# Antibody Fv design against a Gallibacterium tail protein

This site on a Gallibacterium tail protein mixes exposed hydrophobic side chains with charged and polar groups. A binder has to cover the greasy surface closely without burying polar atoms that lack a partner. Nothing here is measured: all structures and outcomes are predictions.

Target: MTKVKTDNQKTVTLTTKIKRGENTITDIVINKPNVFALKGLKLVDVLNVDVDAITKLLPRVTSPALTEMEIKSLDIVDFTELATSVITFFIKPDQLETA

Starting Fv: VH: EVQLQQSGPELVKPGASVKMSCKASGYDFTMWIMHWVKQKPGQGLEWIGYILAYEDSIKYNEKFKGKATLTSDKSSSTAYMELSSLTSEDSAVYYCARGPPFAYWGQGTLVTVSA VL: DIVMTQSPATLSVTPGDRVSLSCRASQSISFLLHWYRQKSHESPRLLIKYISKSASGIPSRFSGSGSGSDFTLSINSVEPEDVGVYYCQNTYNGPVTFGSGTKLEIK

Here is the predicted structure of the unmutated complex.
């Protein structure tokens, strides 16, 4: 059985573009969180998709790094997609050790 | 493959305690929240509480404080629930589930409290 | 605690019917609303997460919609295997709460 390789990154395409001056941001790369990404946060709040916790986490793991103000202004569909996408990095790859 | 294997059925007397287990496999047990849910025969689902081993976060539905005690053992990837001072109202199937969302459920543990 | 109210309590349908199951929260729960189906003698199965996202392996005839405090699970063409009890679930800020369930039966 071939195991699907787990990526360290996931790209989310926003439905509502973010403007920074003359530039627009459409695609957000979410990088796999490390221990420093959780500093000052409770994992339980992140896993429960607590809005305040996610708003503090996303700037630490997005490329380009989103600001808290930009995150607070996101369309709910885009916020949901970013939040659920970052949480997927806590899922272990399917184990190749068969029962 | 994520699996939650619960301990077998329990027939117990009123006033006793019972401790059931939920053994997790196929994922990092410490990094995900384990919930417990009660379902009396022919009735709906009632949330009991959760435990997250990574940081020892535990939360109870107020209705079950003093009734249920949640613990875990990281080395065996097992969550436990103990029910104390059993009455006939505690007769139910008890599920463990990983979430949110609750995408993975154990098979349930039937507890029957009978004099 | 946030009370989740489901209606109808029982829904009797013919295969092929389009049906809608209602779930109302006693206050806004944002997007933290999930749907489950429980068949007789089985554990619940996740159908829809976060209002409208399909869970893995769920047929496309199932869809979710709503916002804030009013939510709907739709089945666009009911099949005989859809018999069971459907629960909505709130995971917003506090105790997890389930609706009382809607029983789906085939006539």
């Amino acid at each position: 059985m071939t195991k699907v390789k787990t990526d360290n990154q996931k790209t989310v395409t926003l439905t509502t573009k973010i403007k920074r001056g003359e530039n627009t941001i459409t695609d957000i790369v979410i990088n796999k969180p490390n221990v420093f990404a959780l500093k000052g946060l409770k994992l339980v709040d992140v896993l429960n998709v607590d809005v305040d916790a996610i708003t503090k986490l996303l700037p630490r793991v997005t490329s380009p790094a989103l600001t808290e103000m930009e995150i607070k202004s996101l369309d709910i569909v885009d916020f949901t997609e970013l939040a659920t996408s970052v949480i997927t990095f806590f899922i272990k790859p399917d184990q190749l050790e068969t029962a | 493959e994520v699996q939650l294997q619960q301990s077998g059925p329990e027939l117990v007397k009123p006033g006793a305690s019972v401790k059931m287990s939920c053994k997790a496999s196929g994922y990092d047990f410490t990094m995900w929240i384990m919930h417990w849910v009660k379902q009396k025969p022919g009735q709906g689902l009632e949330w009991i509480g959760y435990i997250l081993a990574y940081e020892d976060s535990i939360k109870y539905n107020e209705k079950f404080k003093g009734k249920a005690t949640l613990t875990s053992d990281k080395s065996s990837s097992t969550a436990y629930m103990e029910l104390s001072s059993l009455t006939s109202e505690d007769s139910a199937v008890y599920y463990c589930a990983r979430g949110p969302p609750f995408a993975y459920w154990g098979q349930g543990t039937l507890v029957t409290v009978s004099a | 605690d946030i009370v989740m109210t489901q209606s109808p309590a029982t829904l009797s349908v013919t295969p092929g019917d389009r049906v809608s199951l209602s779930c109302r929260a006693s206050q806004s729960i944002s997007f933290l609303l999930h749907w489950y189906r429980q068949k007789s003698h089985e554990s619940p199965r996740l159908l829809i997460k976060y209002i409208s996202k399909s869970a893995s392996g769920i047929p496309s005839r199932f869809s979710g919609s709503g916002s804030g405090s009013d939510f709907t699970l739709s089945i666009n063409s009911v099949e005989p295997e859809d018999v069971g009890v459907y629960y909505c679930q709130n995971t917003y800020n506090g105790p997890v709460t389930f609706g009382s369930g809607t029983k789906l039966e085939i006539k």

Numbering is sequential along each chain and follows no antibody scheme. At the start, heavy-chain CDR-H1 and CDR-H2 cover target L43, V44 and L47 on a helix, while light-chain CDR-L1 and CDR-L2 meet target V49 and the helical surface from I76 to T84. Each round mutates the running best and is compared with it.

Round 1. A change is made to the binder: heavy-chain Y27->R + E55->Y. The predicted outcome for binding is a large decline. No reliable complex emerges. In CDR-H1, Y27 has no stable contact to lose, but E55 in CDR-H2 hydrogen-bonds to the backbone of target L43 and V44. Tyrosine probably cannot replace that carboxylate, though either mutation could be responsible.

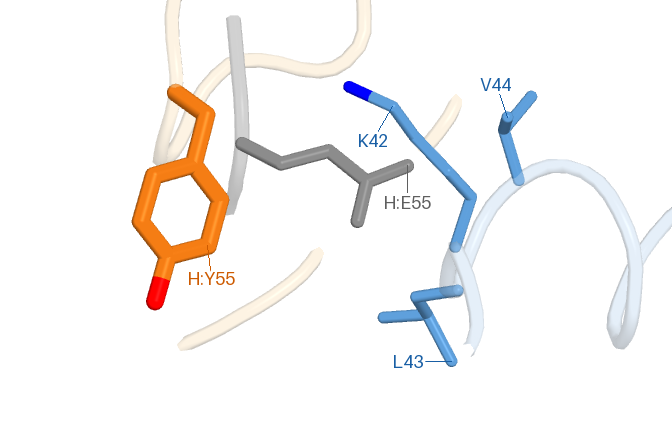
Heavy-chain E55->Y overlaid on the earlier pose beside target K42, L43 and V44, with the old side chain gray, the new orange and the target blue. Here and below, any dashes link polar atoms that lie close in one sampled model; the text counts only contacts that most of the models share.

Round 2. Heavy-chain Y27->F + E55->Q + P100->A renders the binder much less potent in the prediction. Again the model cannot place it. Glutamine keeps the length of E55 but drops its charge, which may weaken those backbone bonds. Alanine also removes the CDR-H3 proline ring resting on target N48, so the cause is unresolved.

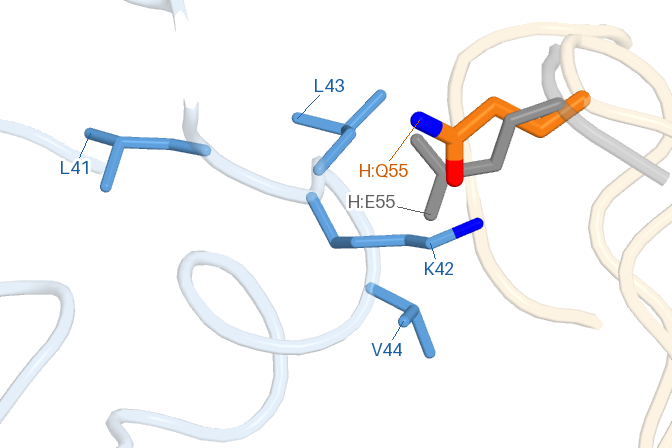
Heavy-chain E55->Q overlaid on the earlier pose near target K42, L43 and V44.

Round 3. For the light-chain F31->L variant, the predicted affinity improves, and it becomes the running best. In CDR-L1, phenylalanine contacts target V49, I76, F79 and T80; leucine contacts I76, V77 and T80. The smaller hydrophobe may let the Fv settle differently, since heavy-chain R98 and P101 now reach target Q95 and A99.

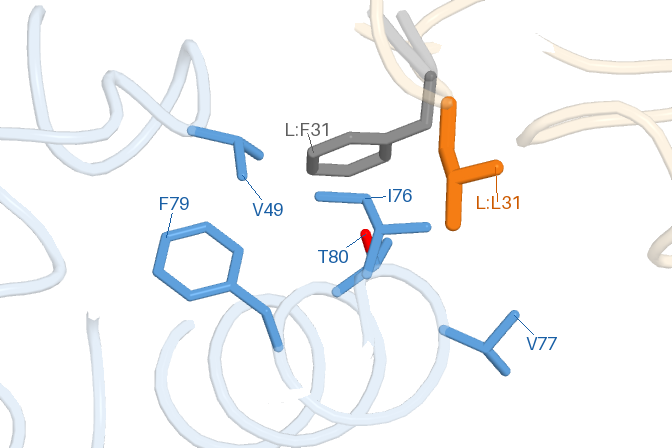
Light-chain F31->L among target V49, I76, V77, F79 and T80.

Round 4. The binder receives heavy-chain Y54->L + light-chain L31->T + Y50->L. The computed outcome is a steep decline. No dependable structure results. Heavy-chain Y54 had covered target L43, and light-chain L31 and Y50 the surface around target T80. Shrinking all three probably leaves both patches poorly covered.

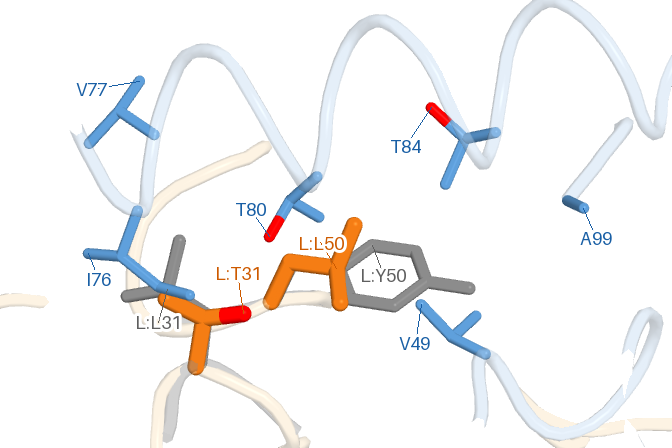
Light-chain L31->T + Y50->L overlaid on the earlier pose near target I76, T80 and T84.

Round 5. Heavy-chain W32->G + L52->F + light-chain L32->H renders the binder more potent in the model, and all three mutations carry forward. Glycine gives up the tryptophan's contacts with target L47, I87 and I91. Heavy-chain F52 covers target L43, V44 and L47, as leucine does, with a broader face. Light-chain H32 keeps its contact with target V49 and adds a hydrogen bond to its backbone. These changes plausibly outweigh the lost packing, but none is isolated.

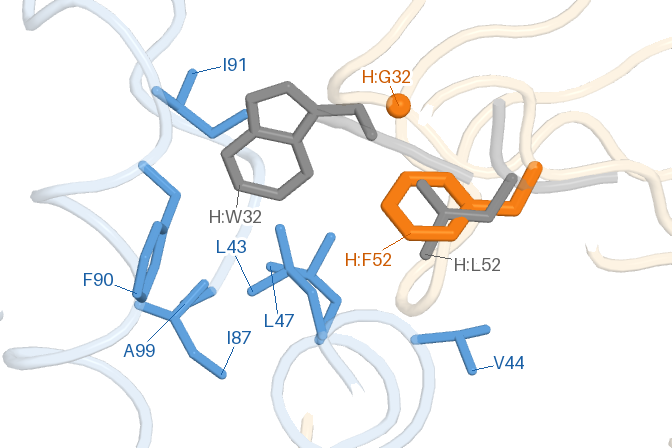
Heavy-chain L52->F + W32->G near target L43, V44, L47, I87 and I91.

Round 6. For the heavy-chain F52->N + light-chain S30->D + H32->A variant, predicted affinity falls sharply. Its placement is uncertain. Asparagine is a poor chemical match for the hydrophobes under heavy-chain F52, and alanine cannot make the hydrogen bond of light-chain H32. Light-chain S30 had only grazed target V51 and I76.

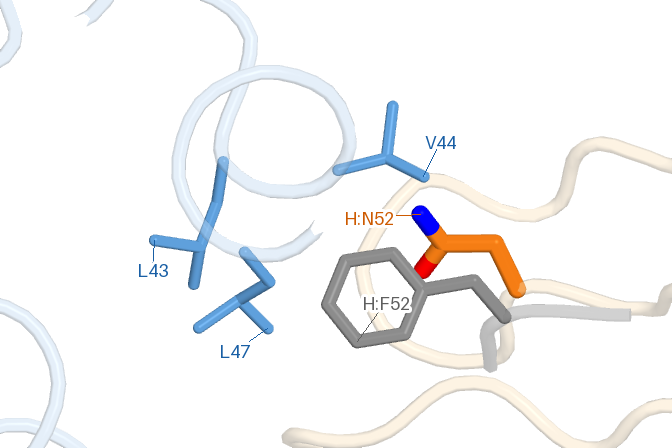
Heavy-chain F52->N overlaid on the earlier pose at target L43, V44 and L47.

Round 7. A change is made to the binder: heavy-chain Y27->H + Y54->R + R98->T. Predicted binding declines greatly. H27 still contacts target Q95, but R54 only skims target L43, and T98 loses the arginine's faint contact with target Q95 and E97. Trading an aromatic cover for a charge beside leucine is a plausible cost.

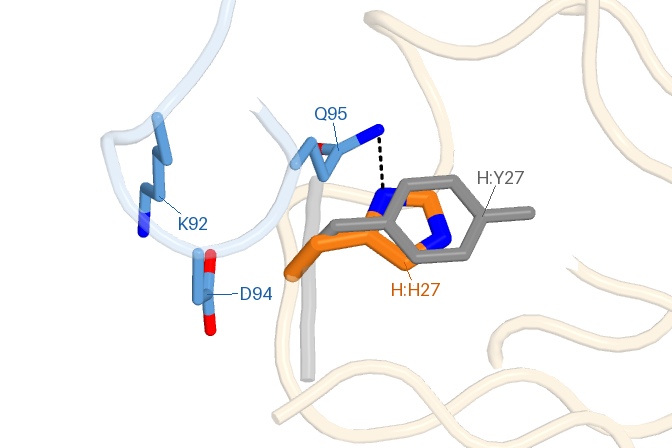
Heavy-chain Y27->H near target K92, D94 and Q95.

Round 8. Heavy-chain Y54->M + P101->K + light-chain H32->F renders the binder less potent, as modelled. Heavy-chain K101 rests on target A99, which proline only brushes, but M54 leaves target L43. Light-chain F32 touches target V49 without the hydrogen bond. The losses appear to outweigh the gain.

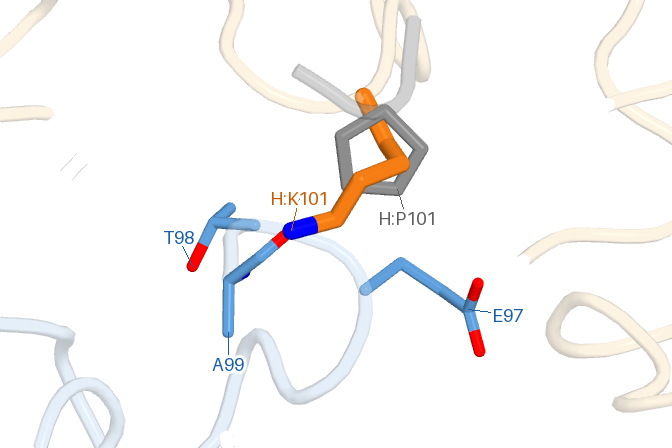
Heavy-chain P101->K beside target E97, T98 and A99.

Round 9. For the heavy-chain Y50->F + Y54->F + P100->N variant, computed affinity declines. The rings keep their contacts with target V44 and L43, and N100 adds hydrogen bonds to the backbone of target L47, N48 and A99. The contacts do not explain the drop; losing proline's rigidity or the tyrosine hydroxyls might.

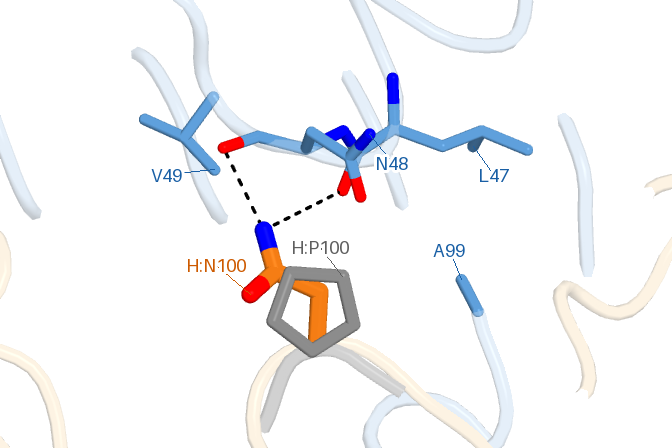
Heavy-chain P100->N beside target L47, N48 and A99.

Round 10. The binder receives heavy-chain F52->L + P101->L + light-chain Y50->S. The predicted outcome is a large decline. Heavy-chain L52 holds target L43 and V44 but misses L47, and L101 finds no lasting contact. Serine loses everything light-chain Y50 touches: target V49, T80, T84 and A99. Uncovering that surface is a likely contributor.

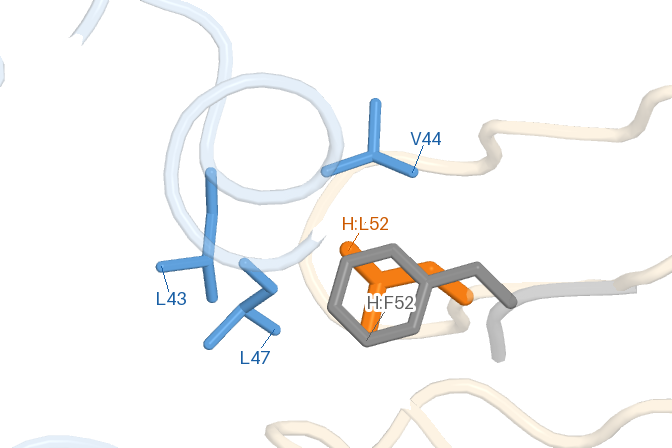
Heavy-chain F52->L at target L43, V44 and L47.

Round 11. Heavy-chain F52->M + P100->T + light-chain L31->S is predicted to render the binder far less potent. The Fv docks differently, with heavy-chain M52 on target S63 and P64, T100 bonded to target T11 and T13, and light-chain S31 unengaged. Altering these nonpolar anchors together may leave too little to hold the original site.

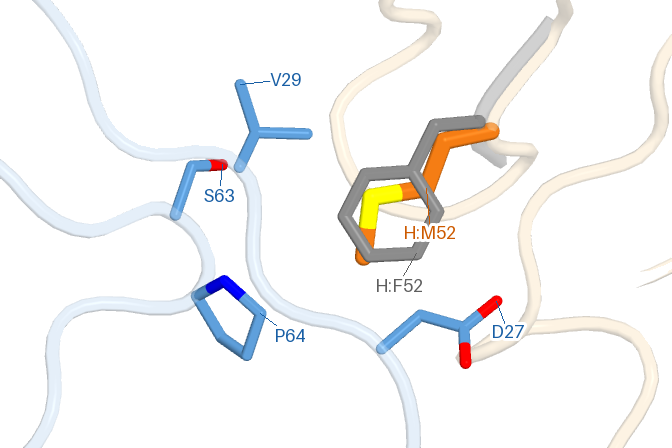
Heavy-chain F52->M near target S63 and P64, with the old binder overlaid on the new pose.

Round 12. For the light-chain S30->E + Y92->K variant, modelled affinity improves, giving a new running best. E30, like serine, merely grazes target V51, and position 92 in CDR-L3 makes no stable contact in either form. The effect may be indirect: light-chain N93 gains a hydrogen bond to target D50, and L31 reaches target V49.

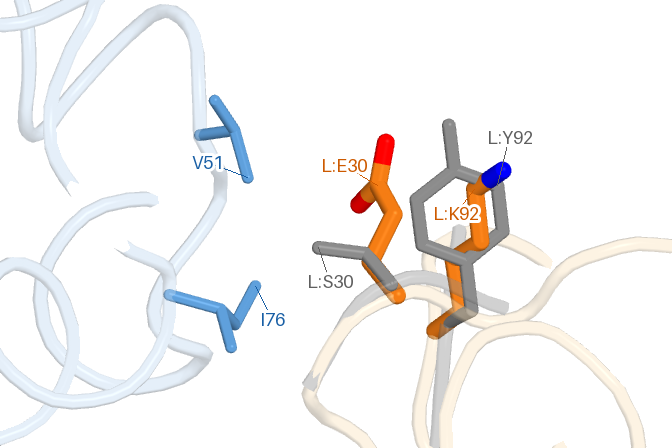
Light-chain S30->E + Y92->K with target V51 and I76.

Round 13. A change is made to the binder: heavy-chain D28->N + Y54->R + light-chain Y50->R. Predicted binding drops steeply. No credible complex is found. Heavy-chain D28 had only brushed target Q95, whereas the tyrosines had covered target L43, V49, T80 and T84. Those largely nonpolar surfaces probably suit arginine poorly.

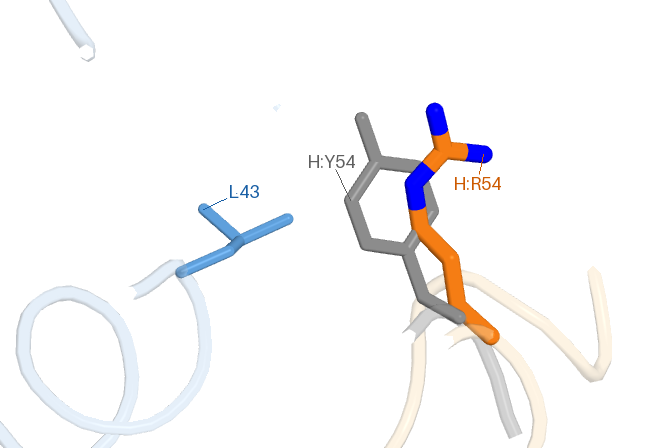
Heavy-chain Y54->R overlaid on the earlier pose at target L43.

Round 14. Heavy-chain G26->T + S57->A + light-chain P95->L renders the binder more potent in the prediction, and this becomes the running best. Glycine bonds to target Q95 through its backbone; T26 offers a hydroxyl and bonds to both D94 and Q95. Heavy-chain V2 and Y27 also gain backbone bonds to target D94. Heavy-chain A57 still only skims target V44, and light-chain position 95 stays out of contact. A firmer hold on the target's C-terminal loop is a plausible explanation, though the mutations are not tested separately.

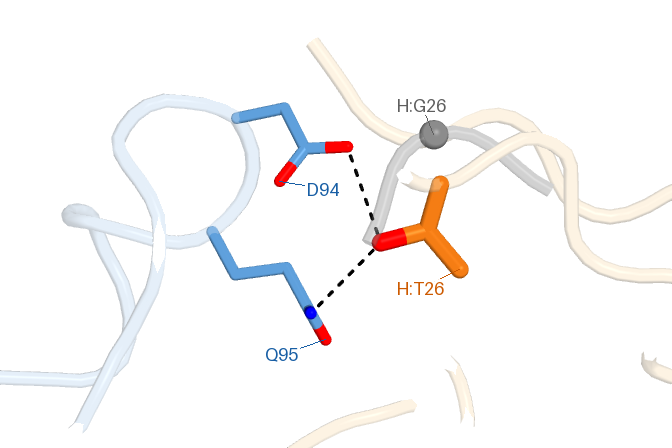
Heavy-chain G26->T beside target D94 and Q95.

Round 15. For the heavy-chain T26->S + D28->A variant, expected affinity declines greatly. The model settles on no convincing pose. Serine keeps the hydroxyl but lacks the methyl that may orient it toward target D94 and Q95. Alanine removes the acidic side chain lying against target K92. Either could loosen the hold on this loop.

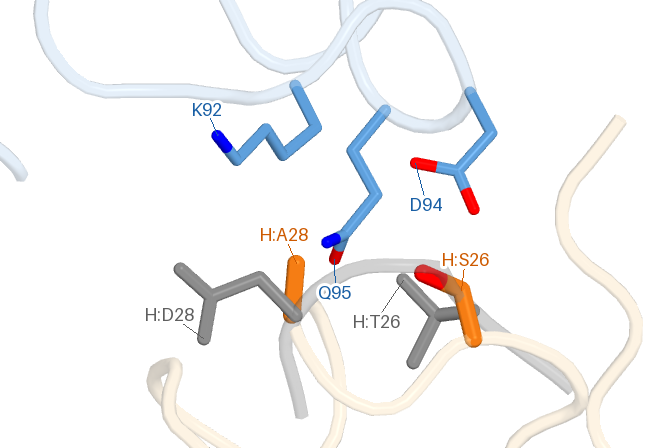
Heavy-chain T26->S + D28->A overlaid on the earlier pose near target K92, D94 and Q95.

Round 16. The binder receives heavy-chain Y27->H + Y104->R. The predicted outcome for binding is a decline. H27 loses the tyrosine's contacts with target K92 and D94. In CDR-H3, R104 keeps a backbone bond to target E97 but loses the bond to D94 and the packing along Q95, E97 and T98. Heavy-chain T26 loses its bonds too, suggesting that the rings help seat the loop.

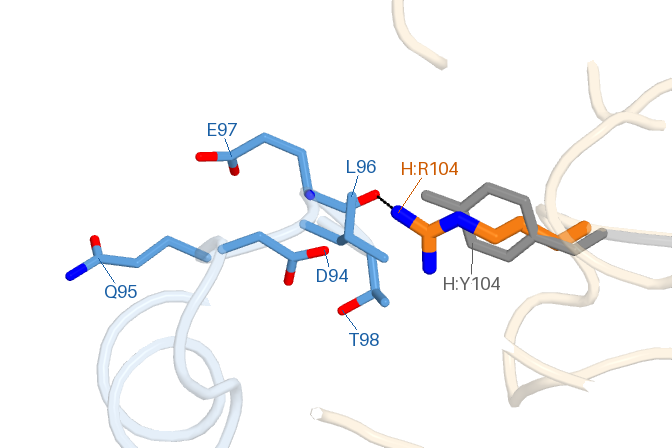
Heavy-chain Y27->H + Y104->R at position 104, beside target D94, Q95, E97 and T98.

The best design overall comes from round 14 and is predicted to bind far better than the start, with a confidently modelled interface. It carries heavy-chain G26->T + W32->G + L52->F + S57->A and light-chain S30->E + F31->L + L32->H + Y92->K + P95->L.

Final Fv: VH: EVQLQQSGPELVKPGASVKMSCKASTYDFTMGIMHWVKQKPGQGLEWIGYIFAYEDAIKYNEKFKGKATLTSDKSSSTAYMELSSLTSEDSAVYYCARGPPFAYWGQGTLVTVSA VL: DIVMTQSPATLSVTPGDRVSLSCRASQSIELHLHWYRQKSHESPRLLIKYISKSASGIPSRFSGSGSGSDFTLSINSVEPEDVGVYYCQNTKNGLVTFGSGTKLEIK

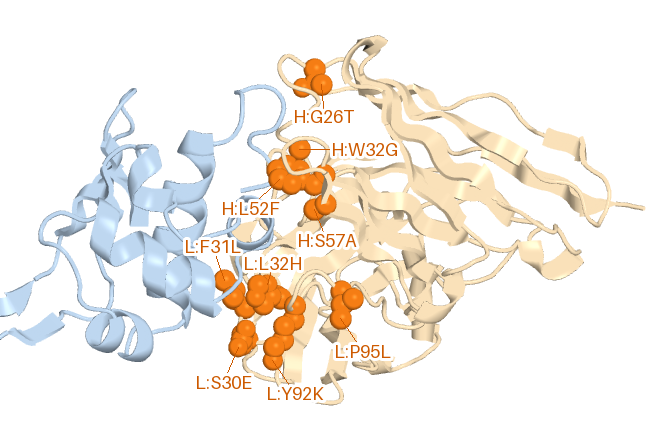
The final complex, with the target pale blue, the binder pale orange and side chains that differ from the start as orange spheres.

The predictions favor a binder that holds three regions, although most of the evidence comes from combined mutations. Over target L43, V44 and L47, they favor aromatic heavy-chain F52 and Y54, with acidic E55 bonding to the backbone and P100 against target N48. From target V49 to T84, they favor aliphatic light-chain L31, hydrogen-bonding H32 and aromatic Y50, with K53 paired to target E81. Along target K92 to A99, they favor polar heavy-chain T26 and D28, supported by the rings of Y27 and Y104. They argue against small polar or charged replacements on the hydrophobic patches, and against assuming that extra hydrogen bonds alone make a better design.